User: The target is a putative lipoprotein from Leptonema illini.

Target sequence: MYWLFRAVFPVAVISVMSVSCTENDTDKYDAGDANLRILAMYALRDAECGTTHTLSGFILGKATRTSVDLCVSQLYMLTCTEWQVSDPATAACKAIGISFR

Starting minibinder: NPLSKKEKKLLIKALRKKMRAELKEYKKKLREIRREGKEKGYSKEKVRAQIKFSRAYYLAIMAVIRAIIRATKNQ

Modelled complex:
């Protein structure tokens, strides 16, 4: 967990600090929000399946809410056998730049 | 570079604001799931599965935000 926060913490911090009082896009997440959602789901899956993955590909820039939510939902639906592979990223996750190792 | 006390305070305040926004979005999502289930005639089992996913997702997001707050305080 500490190693993960060293790698992802600056990105999450920058995204929270850059969130202004103005609503950005209704159909897109900014990169920080998108990566937060992916980080949350993969941490959940690792805890449930007793595995350890590291994100090797991150979302760069804004991403549509639909594409991020689809990736998250596909990761949630994997069995632990499917999740245990080195890169369990689904096609929807890869389309937005997500990969694991 | 460690954050100053002022920067830590501002970051924690922003993270707590983010947590309140996530709670509000989660409550809205639950209402939408129940409304859609009623409108489209989904089974009780399908609605429960959708709620279960939404809760797991929300709790995971909150756990990450809380971990960032803790790390910030301990820096």
């Amino acid at each position: 967990m500490y190693w993960l926060f060293r790698a992802v913490f600056p990105v999450a911090v920058i995204s929270v600090m850059s969130v202004s009082c103005t609503e950005n896009d209704t159909d897109k997440y900014d990169a920080g929000d998108a990566n937060l959602r992916i980080l949350a789901m993969y941490a959940l899956r690792d805890a449930e399946c007793g595995t350890t993955h590291t994100l090797s590909g991150f979302i760069l820039g804004k991403a549509t809410r639909t594409s991020v939510d689809l990736c998250v939902s596909q990761l949630y639906m994997l069995t632990c056998t499917e999740w245990q592979v080195s890169d369990p990223a689904t096609a929807a996750c890869k389309a937005i730049g997500i990969s694991f190792r | 570079n460690p954050l100053s006390k002022k920067e830590k305070k501002l970051l924690i305040k922003a993270l707590r604001k983010k947590m309140r926004a996530e709670l509000k979005e989660y409550k809205k999502k639950l209402r939408e799931i129940r409304r859609e289930g009623k409108e489209k005639g989904y089974s009780k089992e399908k609605v429960r599965a959708q709620i279960k996913f939404s809760r797991a997702y929300y709790l995971a997001i909150m756990a990450v935000i809380r971990a960032i707050i803790r790390a910030t305080k301990n820096q």

Reply: Every structure and change in binding described here is predicted, not measured.

User: Are the binder edits Tyr57Glu and Ala67Phe good or bad for binding?

Reply: Bad, by prediction. In the binder's second helix, Tyr57 lies against target Arg37 and Val72, while Ala67 grazes target Phe5. The mutant has no reliable placement. Glutamate may cover Val72 poorly, though the bulkier Phe67 could also contribute.

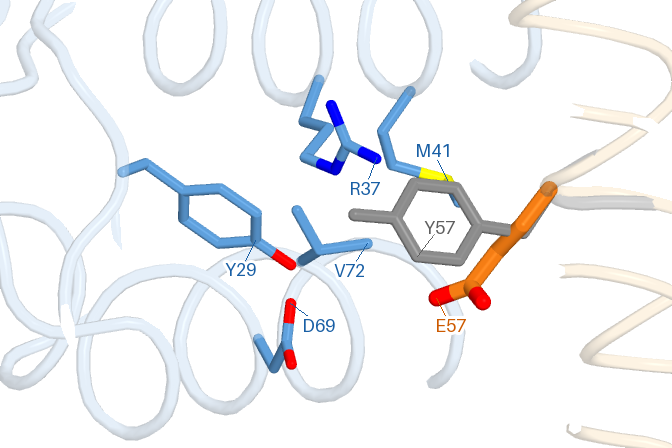
Tyr57Glu overlaid on the earlier pose near target Arg37 and Val72, with the old side chain gray, the new one orange and target residues blue. Throughout, dashed lines are the polar contacts of just the one model drawn; the text counts only contacts that most of the models share.

User: Would the starting design bind better or worse after Lys18Ile and Glu25Asp?

Reply: Worse, the prediction suggests. In the first helix, Lys18 forms a salt bridge with target Asp33, and Glu25 just reaches target Arg65. The mutant's position is uncertain. Isoleucine cannot keep that bridge, a plausible cost.

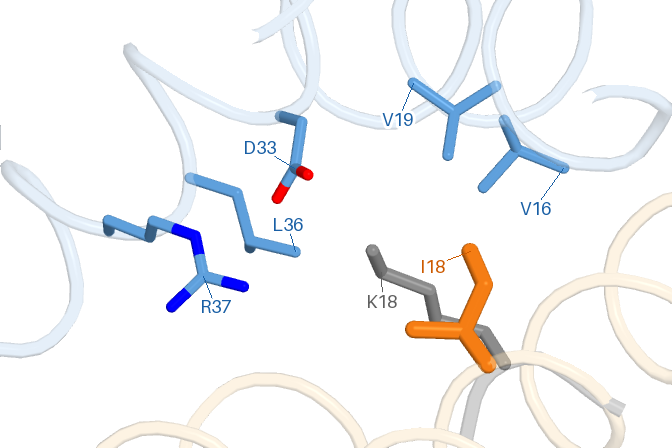
Lys18Ile near target Asp33, Leu36 and Arg37.

User: Rate Leu15Val with Val64Phe as positive, negative or null for affinity.

Reply: Negative, as modelled. Binder Leu15, in the first helix, has no lasting contact, but Val64, in the second, nestles against target Leu36, Leu39 and Ala40. No convincing complex emerges, perhaps because phenylalanine crowds that patch.

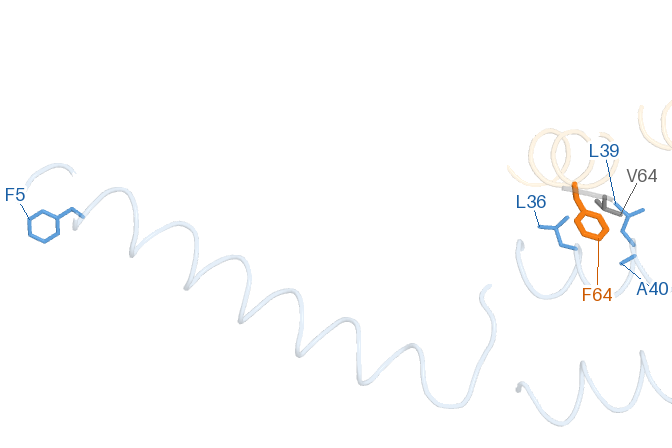
Val64Phe beside target Leu36, Leu39 and Ala40.

User: Is the Phe53Tyr, Ile68Met mutant predicted to be the better binder?

Reply: Yes, far better, and it becomes the working design. Both edits are in the second helix. Phe53 rests on target Val72, Ser73 and Tyr76; tyrosine keeps the latter two and adds a hydrogen bond to Ser73's backbone. Flexible Met68 retains isoleucine's contact with target Phe9 and also reaches Val16. Either edit could account for the gain.

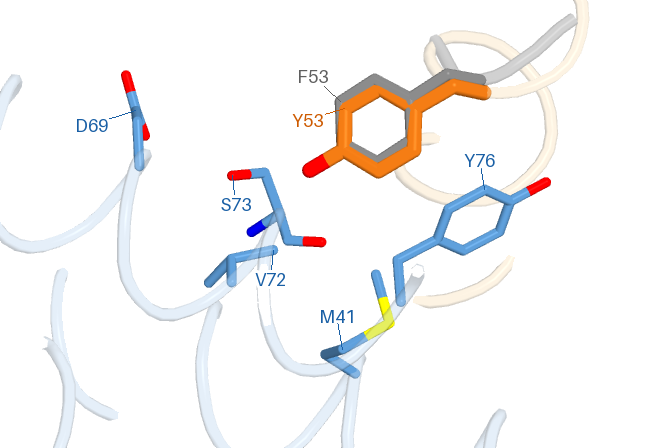
Phe53Tyr beside target Val72, Ser73 and Tyr76.

User: Are Val64Asn and Ala71Ser good or bad for the working design?

Reply: Very bad for predicted binding. Binder Val64 meets target Leu36, Leu39 and Ala40, and Ala71, further along the helix, touches target Phe9. The mutant finds no dependable fit. Both edits put polar groups against greasy surfaces, probably giving up water without gaining hydrogen-bond partners.

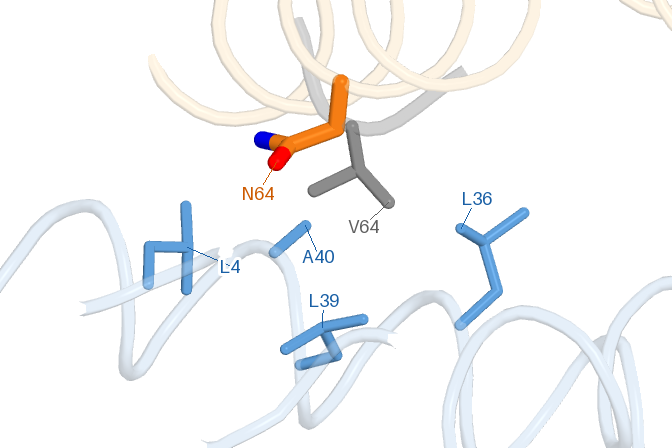
Val64Asn overlaid on the earlier pose near target Leu36, Leu39 and Ala40.

User: Would binding be better or worse after Tyr53Gln and Ala67Arg?

Reply: Much worse, as computed. Binder Tyr53 engages target Ser73 and Tyr76, and Ala67 now rests on target Phe5. The mutant's contacts cannot be trusted. Glutamine can hydrogen-bond but lacks a ring's broad face, which may matter; arginine's share is unknown.

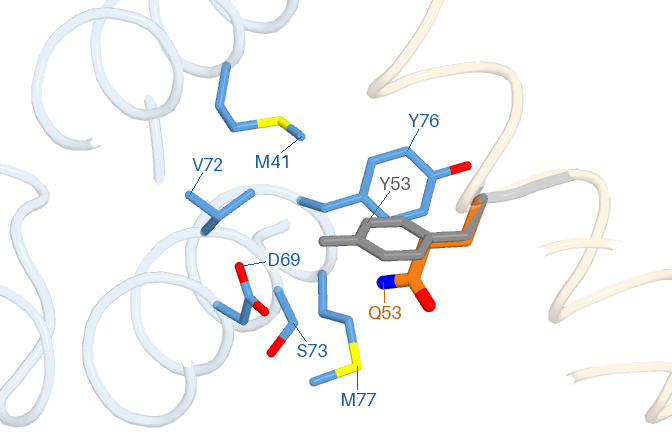
Tyr53Gln overlaid on the earlier pose near target Ser73 and Tyr76.

User: How do Tyr53Leu and Ala60Met rate for affinity?

Reply: Strongly negative, in the prediction, with no clear binding arrangement. Leucine cannot make Tyr53's hydrogen bond to target Ser73. Binder Ala60, in the second helix, sits against target Ala40 and Leu44, where methionine may be too long.

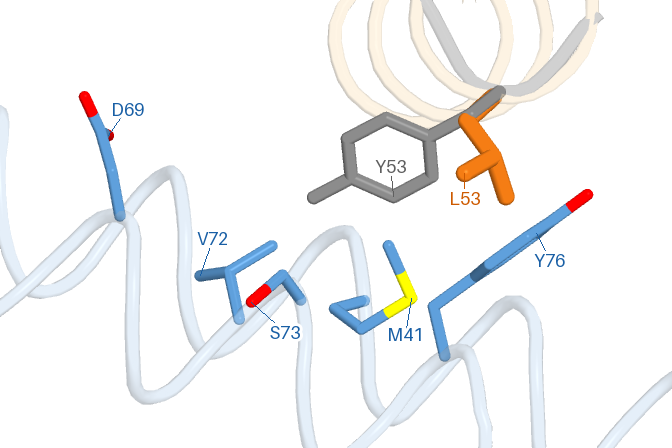
Tyr53Leu overlaid on the earlier pose near target Ser73 and Tyr76.

User: Is the Leu11Gly, Ala67Lys mutant predicted to bind better?

Reply: Yes, and it is the new working design. Leu11, in the first helix, lies on target Met17, whereas glycine only brushes target Ile14. Lys67 gives up alanine's contact with target Phe5. However, the binder shifts: its Lys18 now leans on Met17, and its Tyr57 hydrogen-bonds to target Arg37. The benefit may come from this repositioning.

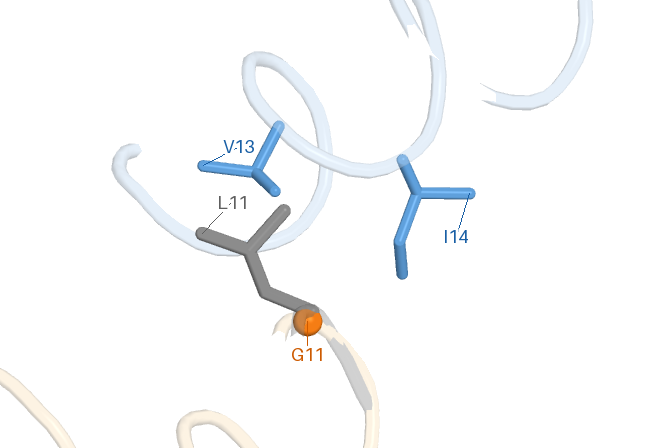
Leu11Gly near target Val13 and Ile14, with the old binder overlaid on the new pose.

User: Good or bad for binding: Pro2Trp with Ala60Ile?

Reply: Predicted to be very bad, with the binder's placement unresolved. Pro2, in its opening loop, has no regular contact, so suspicion falls on position 60. Branched isoleucine, like methionine, may not fit where alanine meets target Ala40 and Leu44.

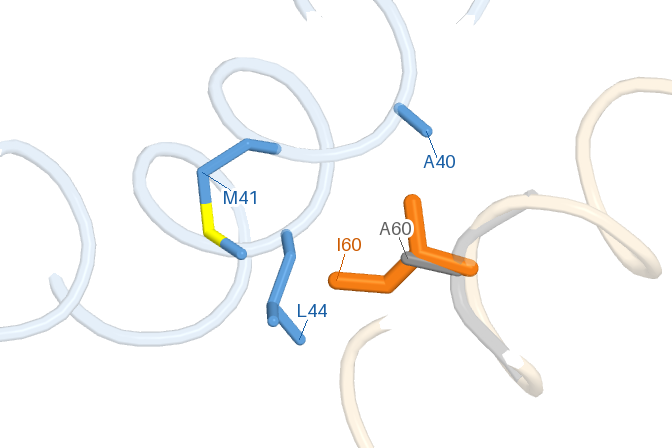
Ala60Ile overlaid on the earlier pose near target Ala40 and Leu44.

User: Would the binder do better or worse with Leu15Phe and Ile65Val?

Reply: Worse, as modelled. Leu15 by now contacts target Met17, while phenylalanine meets Val13 and Val16 instead. In the second helix, Val65 keeps isoleucine's contact with target Leu36. The binder moves, losing Lys18's packing on Met17 and Tyr57's hydrogen bond to Arg37, which may explain the decline.

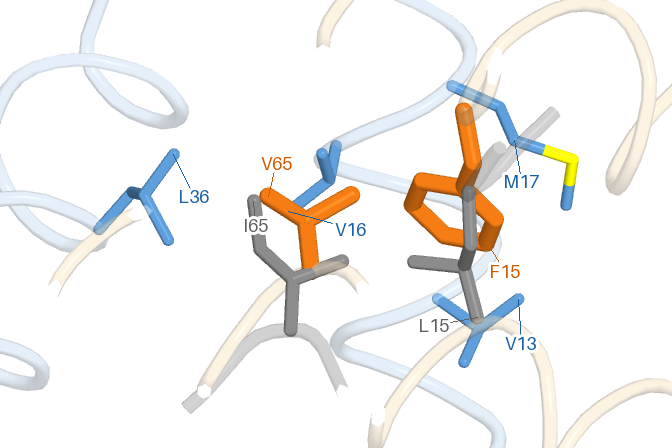
Leu15Phe and Ile65Val with target Val13, Val16, Met17 and Leu36.

User: Rate Tyr57Glu with Val64Ala for affinity.

Reply: Strongly negative, the prediction says, and no credible pose appears. Glutamate might pair with target Arg37, but it replaces a ring that covers both Arg37 and Val72. Alanine probably underfills Val64's place against target Leu36, Leu39 and Ala40.

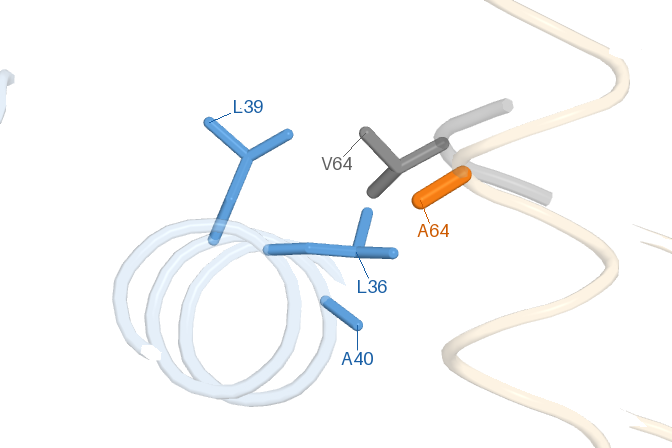
Val64Ala beside target Leu36, Leu39 and Ala40.

User: Is the Gly11Leu, Tyr57Asp mutant the better predicted binder?

Reply: No, it is far worse, with no well-defined complex. Binder Gly11 only skims target Ile14, and earlier designs accommodate leucine there. Aspartate is the likelier problem, replacing Tyr57's packing on target Arg37 and Val72 with a short, charged group.

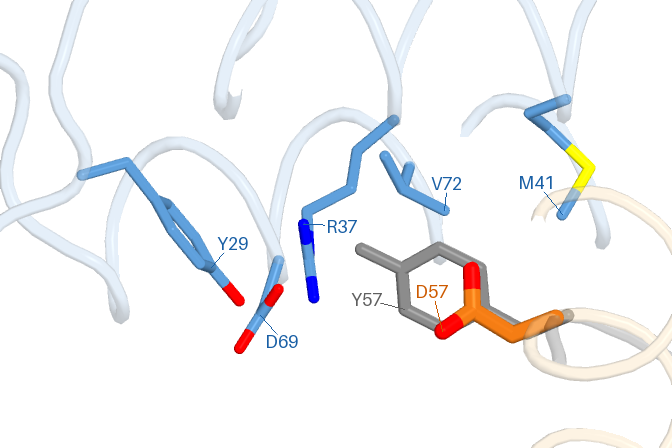
Tyr57Asp overlaid on the earlier pose near target Arg37 and Val72.

User: Are Asn1Ser and Tyr57Leu good or bad for binding?

Reply: Good, by prediction, and both enter the working design. Neither residue at the binder's first position holds onto the target. Leu57 loses tyrosine's hydrogen bond and packing with target Arg37 but keeps Val72. That suggests nonpolar contact matters more here than the bond, though the contacts alone don't explain the improvement.

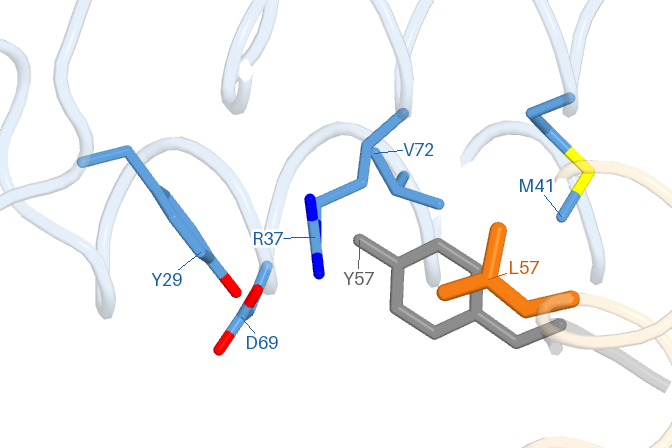
Tyr57Leu near target Arg37 and Val72.

User: Would binding be better or worse after Leu57Ile and Met68Trp?

Reply: It is expected to be worse. Ile57 keeps target Val72 and adds Met41. Met68, now on target Val13, gives way to a tryptophan touching Met17, Leu36 and Leu39. The broader contact doesn't account for the loss; perhaps these stiffer shapes fit less comfortably.

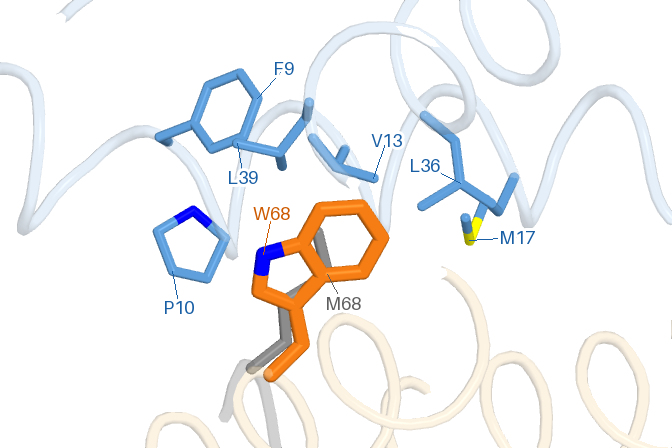
Met68Trp among target Val13, Met17, Leu36 and Leu39.

User: Positive, negative or null for affinity: Gly11Met with Glu25Ala?

Reply: Null, most likely, as the prediction is about level, so the working design stays. Binder position 11 now has no persistent contact as either residue, and Ala25 sheds only glutamate's glancing touches on target Arg37 and Arg65. The pose moves, but both positions seem peripheral.

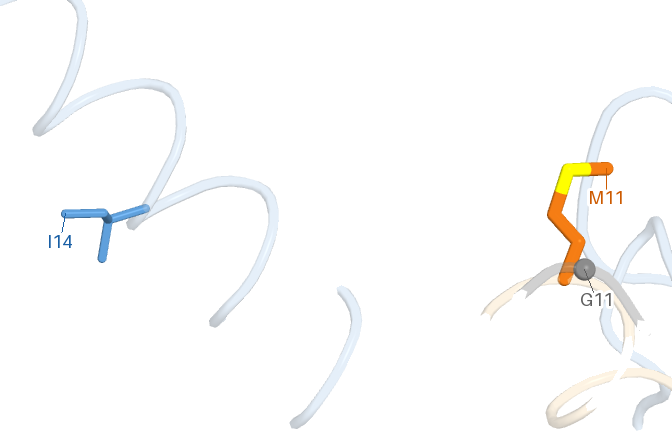
Gly11Met with target Ile14.

User: Is the Glu22Lys, Glu25Arg mutant predicted to be the better binder?

Reply: No, far worse. In the first helix, Glu22 bridges to target Arg37 while sitting near the like charge of Asp33. Lysine reverses this, pairing with Asp33 and facing Arg37. Arg25 leaves target Arg37 and Arg65 for Asn24, and the binder shifts, its Lys28 pairing with target Asp25. The new bridges apparently don't offset losing Arg37's partner and adding positive charge nearby.

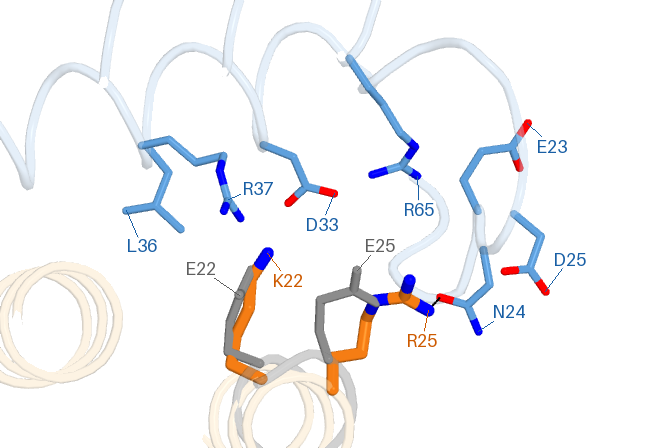
Glu22Lys and Glu25Arg with target Asn24, Asp33, Arg37 and Arg65.

User: Which design comes out best, and what does this target want?

Reply: The best carries Asn1Ser, Leu11Gly, Phe53Tyr, Tyr57Leu, Ala67Lys and Ile68Met. It is predicted to bind far better than the start, with a confidently modelled interface.

Final sequence: SPLSKKEKKLGIKALRKKMRAELKEYKKKLREIRREGKEKGYSKEKVRAQIKYSRALYLAIMAVIRKMIRATKNQ

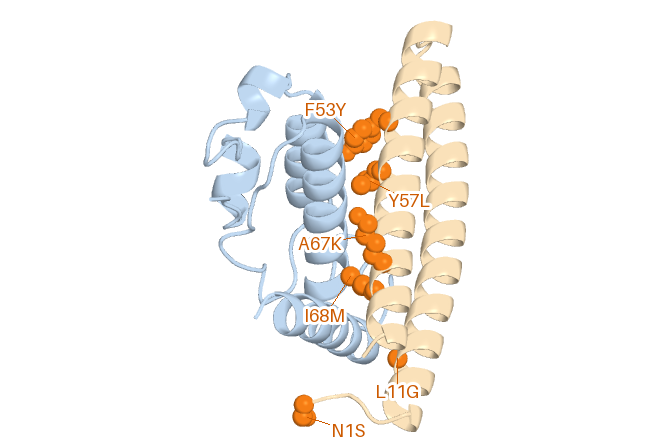
The whole final complex, with the target pale blue, the binder pale orange and side chains that differ from the start as orange spheres.

The predictions favor a closely fitted, mostly nonpolar second helix. Binder Tyr53 supplies a ring for target Tyr76 and a hydrogen bond to Ser73's backbone, with Ala56 also on Tyr76. Leu57 covers target Val72, and small Ala60 fits against Ala40 and Leu44. Binder Ile61, Val64 and Ile65 gather around target Leu36, while flexible Met68 reaches Val13. On the first helix, the predictions favor positive Lys18 for target Asp33 and negative Glu22 for target Arg37.

Because the edits come in pairs, individual effects remain inferences. On that basis, avoid losing the ring at binder position 53, acids at 57, bulk at 60, larger, smaller or polar replacements for Val64, and positive charges at 22 and 25 together.